Designing a minibinder against a bacterial multicopper oxidase domain

The surface our binder covers combines a loop near the target's N-terminus, strands bearing histidines, and patches of aromatic and aliphatic side chains with a few charges among them. The target is a bacterial multicopper oxidase domain-containing protein, possibly just one domain of it, and the binder has 94 residues. All the complexes are computer models, and all the binding outcomes are predictions drawn from them rather than measurements.

Target sequence: MDGSIPTGLSTLAPLTDPGPQPAREFSFDGMSKINGKVYDMADPGFTVPKGVTERWRFTTKGNAPHPVHVHGAYFQVASRVGGRGELFPWEYGWKDTVLLEDGETVDVLIRFDHSAVSGLYLMHCHKLEHEDMGMMTNFTVE

Starting binder: GLKTVIIRLFPDKDPDRVSIFVVDLKGNVLSSVEVKNSDFSESFEVDENSVVIIQEEIEDEPIYLDQEIVVDGKTRKERLMVLPGEFDLMILVR

At the start, the binder's last strand, residues 86 to 92, runs across the site and makes a backbone hydrogen bond to target T97. Edits always refer to the binder. Each mutant is built on the best design so far, called the template, and is compared with it.

1. With Q67L, the binder is predicted to grip the target better. The glutamine, on strand 6, only grazes target H126, and the leucine makes no lasting contact. The gains lie elsewhere: binder I69 now rests against target L128, and the backbone of binder M90 hydrogen-bonds to target H126. The benefit is probably indirect, perhaps from better seating of the strands. Q67L enters the template.

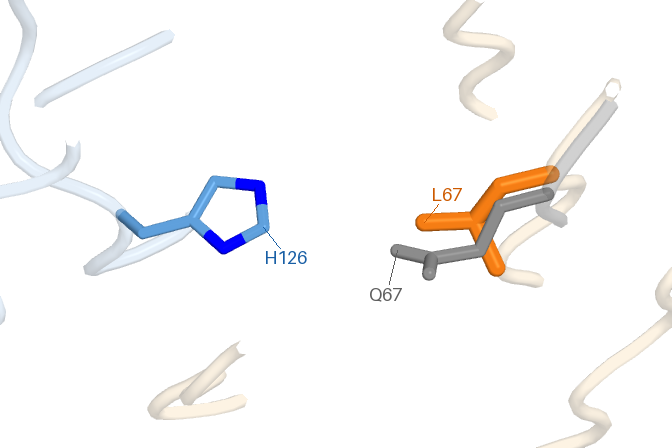
Q67L beside target H126, with the old side chain in gray, the new one in orange and target residues in blue. Dashes in these pictures mark polar contacts in a single prediction; some don't hold up in repeat predictions, and the text doesn't count them.

2. F21W/L67H/E86S/I91Y is modelled as an affinity-reducing change. Binder W21 spreads over target S4, I5 and P6, while H67 makes no regular contact. The short S86 gives up the glutamate's hydrogen bonds to the backbone of target L9 and S10, and Y91 keeps target H126 but loses L128. Either loss could matter, but this mutant cannot separate them. The template stands.

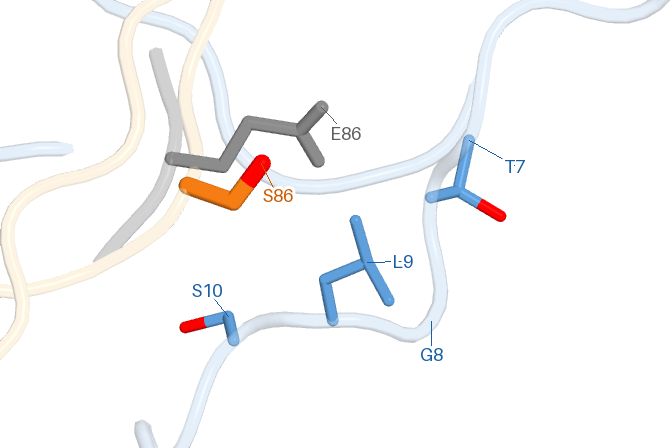
E86S with target T7, G8, L9 and S10.

3. With L30Q, the binder likely ranks below the template. Neither side chain at this strand 3 position has a persistent partner on the target. Elsewhere, binder I69 and I91 lose target L128, although binder R76 gains a salt bridge to target E131. Direct contacts at position 30 do not explain the result, and we keep the leucine.

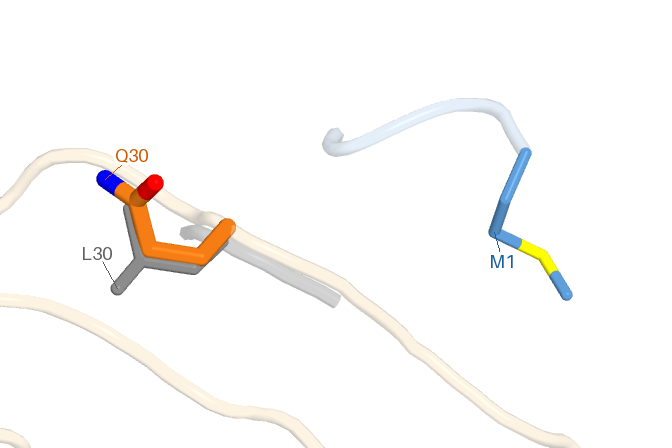
L30Q with target M1.

4. V23A/N28F/E86R/L92V is expected to loosen the grip on the target. Binder A23 still touches target W90, and F28 finds no partner. R86 reverses a charge and loses the hydrogen bonds to the backbone of target L9 and S10. V92 keeps its backbone pairing with target H126 and L128 but no longer reaches P65. Positions 86 and 92 are plausible culprits, and none of the edits is kept.

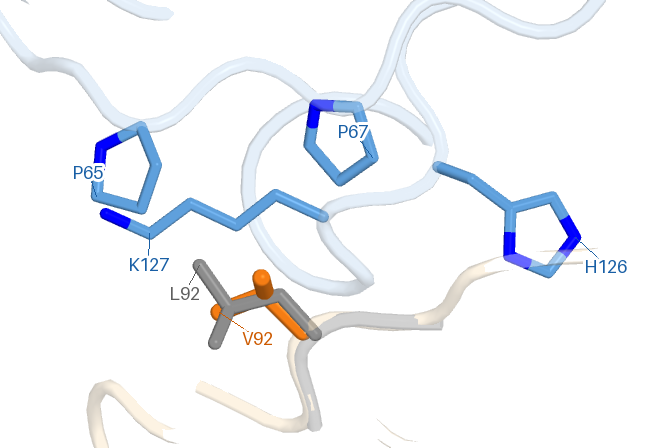
L92V with target P65, P67, H126 and K127.

5. L30Q/M81R/F87M/R94L is computed to be about affinity-neutral. The binder sits differently, and Q30 again makes no lasting contact. R81 gains a backbone hydrogen bond with target Y74, while M87 keeps Y74 and trades target D96 for W94. L94 removes a positive charge near target K127 but loses backbone pairing with target L128 and E129. Gains and losses may cancel, and the template is unchanged.

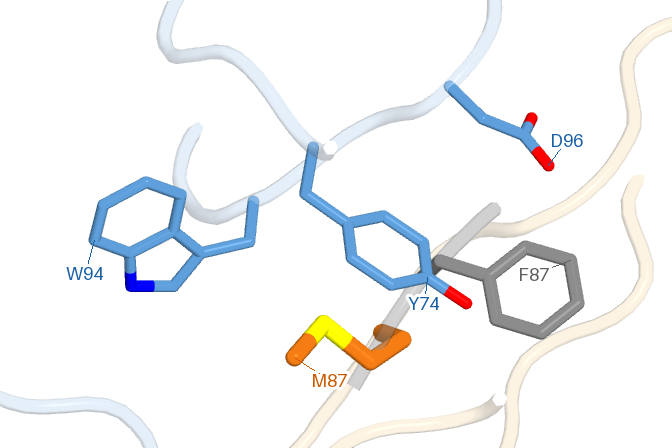
F87M with target Y74, W94 and D96.

6. With R17D/N28Q/R76L/D88A, the binder is predicted to fall below the template. Positions 17 and 28 lose only glancing contacts. Binder L76 and A88 still touch target L128 and K95 respectively, but their salt bridges, to target D132 and K95, are gone. Binder E86 pairs with K95 instead and loses its hydrogen bond to the backbone of target L9. Disturbing these polar contacts may be the cost, though no edit is isolated. The mutant is dropped.

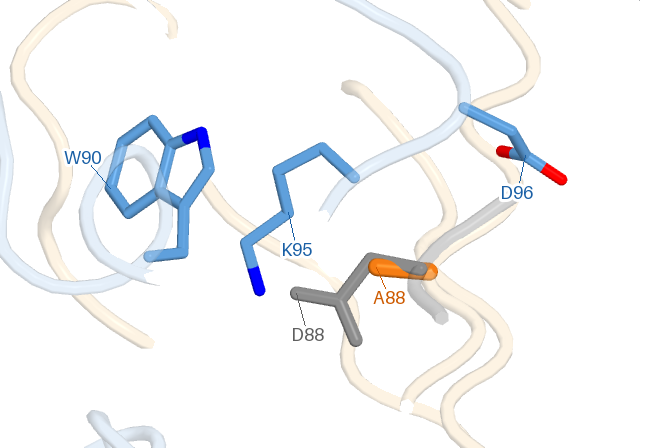
D88A with target W90, K95 and D96.

7. With V35L, the modelled binder grips the target worse. This loop position has no regular target contact with either side chain. Hydrogen bonds disappear elsewhere, from binder G27 to target W90 and from binder E86 to target L9, but the contacts do not show why one extra methylene should cause that. Valine stays.

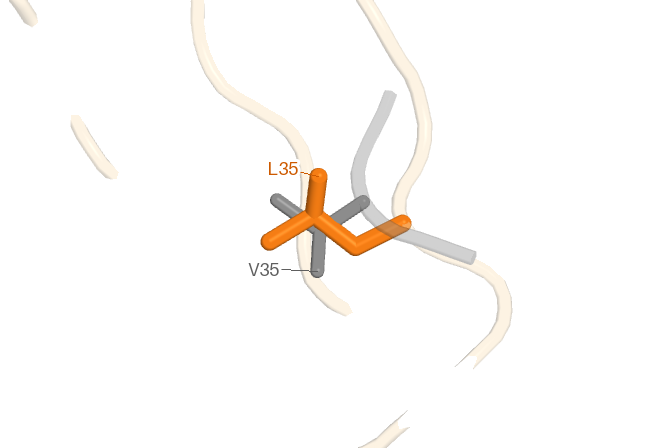
V35L, with no target residue close enough to be drawn.

8. F21W alone is predicted to reduce affinity. On strand 2, the phenylalanine lies against target P6, and the larger indole adds I5. However, backbone hydrogen bonds vanish between binder G27 and target W90, binder M90 and target H126, and binder R94 and target L128. The bulkier ring may gain local contact at the expense of the overall fit, so we retain F21.

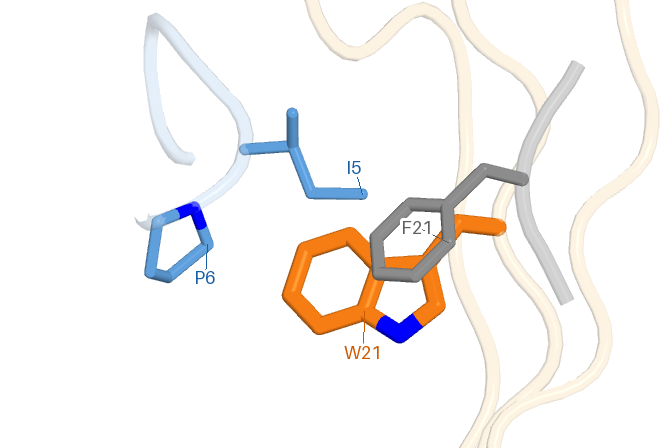
F21W with target I5 and P6.

9. With I69V/L83M/P84D/E86Q, the binder likely ranks far below the template. No reliable binding arrangement emerges, so we can read only the old contacts. Binder I69 touches target L128, L83 nestles among target Y74, H114 and V117, and E86 hydrogen-bonds to the target's N-terminal loop. Replacing P84 might also relax the binder loop that holds L83. We cannot apportion the damage, and all four edits are discarded.

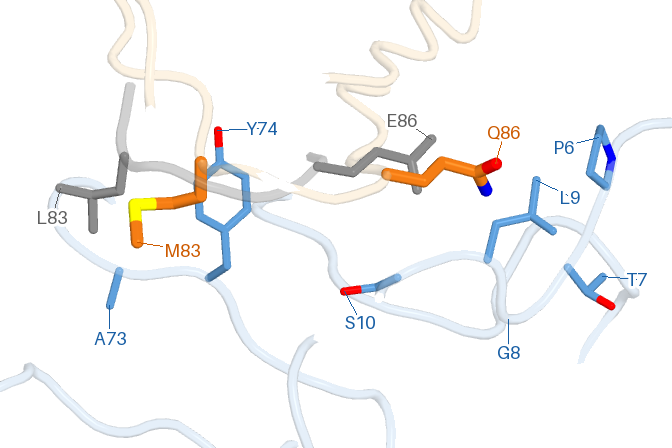
E86Q and L83M with target P6 through S10, A73 and Y74.

10. With E86S alone, the predicted grip is weaker. At the start of strand 8, the glutamate hydrogen-bonds to the backbone of target L9 and S10, whereas the serine merely touches L9. Further along the strand, binder M90 loses target W90. A carboxylate on a long side chain is a good acceptor for backbone amides, and serine probably cannot anchor this loop as well. E86 remains.

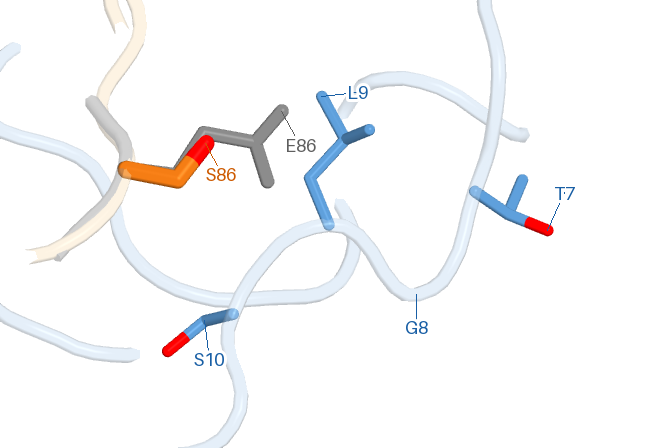
E86S with target T7, G8, L9 and S10.

11. I91Y alone is computed to be affinity-reducing. The isoleucine, on strand 8, contacts both target H126 and L128, but the tyrosine keeps only H126. Binder I69 also loses L128, although binder K74 picks it up. With these neighbours and in this orientation, the flat ring seems to fit less well than the branched side chain. The template keeps I91.

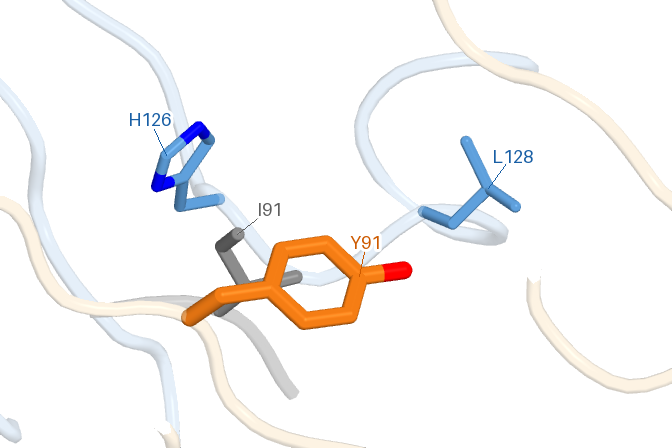
I91Y with target H126 and L128.

12. With E57V/R76D/F87N/D88E, the binder is expected to rank far below the template. Binder V57 gains target L9, and E88 preserves the salt bridge to target K95. But D76 places a negative charge near target E131 and D132, where arginine made a salt bridge to D132, and N87 keeps target Y74 while losing D96. Repulsion and the loss of an aromatic ring are both reasonable explanations. Nothing is carried forward.

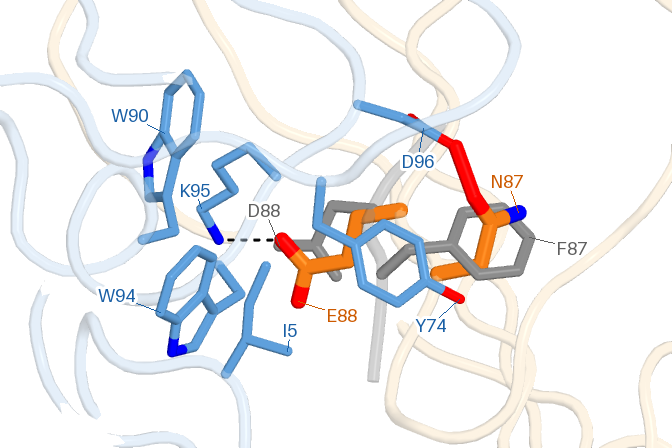
D88E and F87N with target I5, Y74, W90, W94, K95 and D96.

13. With L89K, the binder is predicted to grip the target far worse. The leucine sits in the middle of strand 8 against target H69 and H126, and the lysine version yields no trustworthy complex. Burying a charge without a partner is costly, which probably explains why this single edit does so much harm. L89 stays.

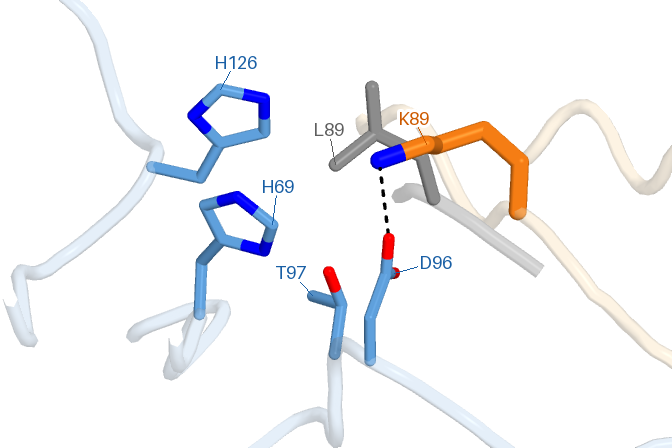
L89K with target H69, D96, T97 and H126.

14. D24N/V29Y/L80Q/E86R is modelled as a strongly affinity-reducing change. Binder Y29 covers target G3 through P6, where valine touches only I5, while N24 and Q80 just brush target W90 and D96 respectively. R86 exchanges the glutamate's hydrogen bonds for faint contacts, and binder L92 loses backbone pairing with target H126. Wider coverage at the edge apparently does not offset these losses. We set the mutant aside.

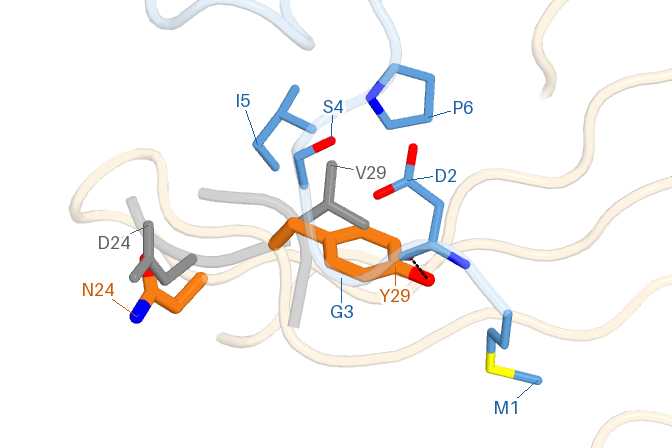
V29Y and D24N with target M1 through P6, the old binder laid onto the new pose.

15. With N28M/E57D/R76Q/E86S, the binder likely ranks below the template. Binder M28 and D57 have no consistent partners. Q76 replaces the salt bridge with hydrogen bonds to target E131 and D132. S86 holds the backbone of target L9 this time but loses S10. Since E86S is unfavourable alone, it may contribute here too. The template stands.

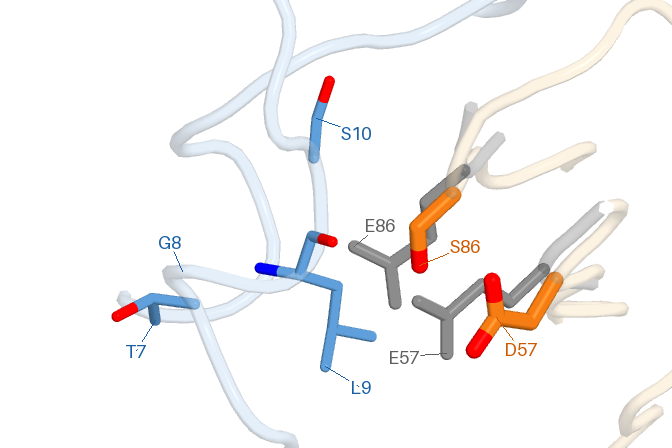
E86S and E57D with target T7, G8, L9 and S10.

16. With M90I, the computed grip on the target is worse. Both side chains touch target W90 and T97, but the isoleucine version lacks the backbone hydrogen bonds to target T97 and H126. Isoleucine branches next to the main chain, and may hold strand 8 away from its partners where the flexible methionine lets it settle. We keep M90.

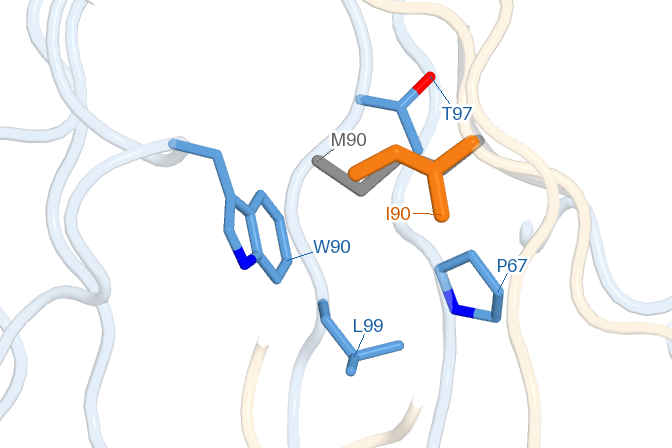
M90I with target P67, W90, T97 and L99.

17. V23A/Q55N/R76Y/I91Y is predicted to enhance affinity. The binder settles into a new position. A23 still touches target W90, and binder D24 gains a backbone hydrogen bond to it. N55 replaces the glutamine's faint contacts with a hydrogen bond to the backbone of target G8 and contact with L9, and binder F21 now meets both residues. Y76 stays against target L128 without the salt bridge, while Y91 only skims target H126. The closer hold on the N-terminal loop may explain the gain, but no edit can be credited individually. I91Y, unfavourable alone, is at least tolerated in this company. All four edits are carried forward.

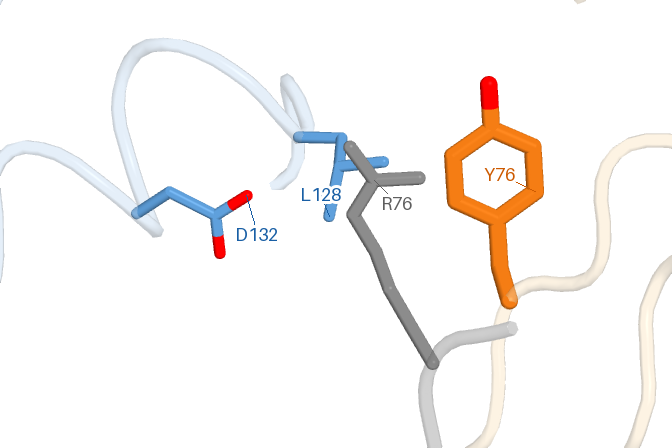
R76Y with target L128 and D132.

The best design overall is mutant 17, which carries V23A/Q55N/Q67L/R76Y/I91Y relative to the start. It is predicted to bind far better than the starting design, and its interface is modelled with confidence.

Final binder: GLKTVIIRLFPDKDPDRVSIFVADLKGNVLSSVEVKNSDFSESFEVDENSVVIINEEIEDEPIYLDLEIVVDGKTYKERLMVLPGEFDLMYLVR

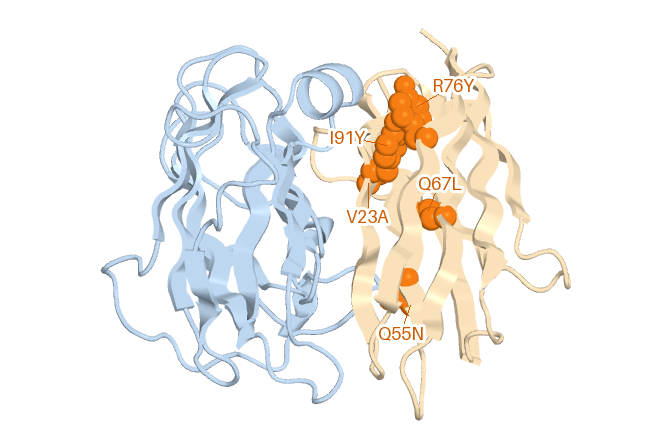
The whole final complex, with the target in pale blue, the binder in pale orange and the side chains that differ from the start as orange spheres.

What does this target want? The predictions favour a binder whose strand 8 lies close enough to hydrogen-bond with target W94, D96 and T97. Along that strand they favour leucine at 89 and flexible methionine at 90, both supported by single edits, as is glutamate at 86 beside target S10. In the final model, binder D88 also pairs with target K95, F87 rests against target Y74 and W94, and L92 covers target P65, P67 and L99. The evidence for these comes only from contacts and combined edits.

Around that strand, the favoured design surrounds target W90 with nonpolar binder residues A23, L25, V29, V51 and I53, and meets target G8 and L9 with F21 and the short amide of N55. Binder L83 fits among target Y74, H114 and V117, and Y76 lies on target L128. Binder E78, never varied, hydrogen-bonds to target H69, H71 and H126. Leucine is preferred to glutamine at binder position 67, despite its lack of direct contact.

The predictions argue against lysine at 89, isoleucine at 90, serine at 86 and tryptophan at 21, and less directly against an acid at 76 near target E131 and D132. Even edits without target contact, such as L30Q and V35L, can lower predicted affinity, and an edit that is unfavourable alone can still belong to a favourable combination.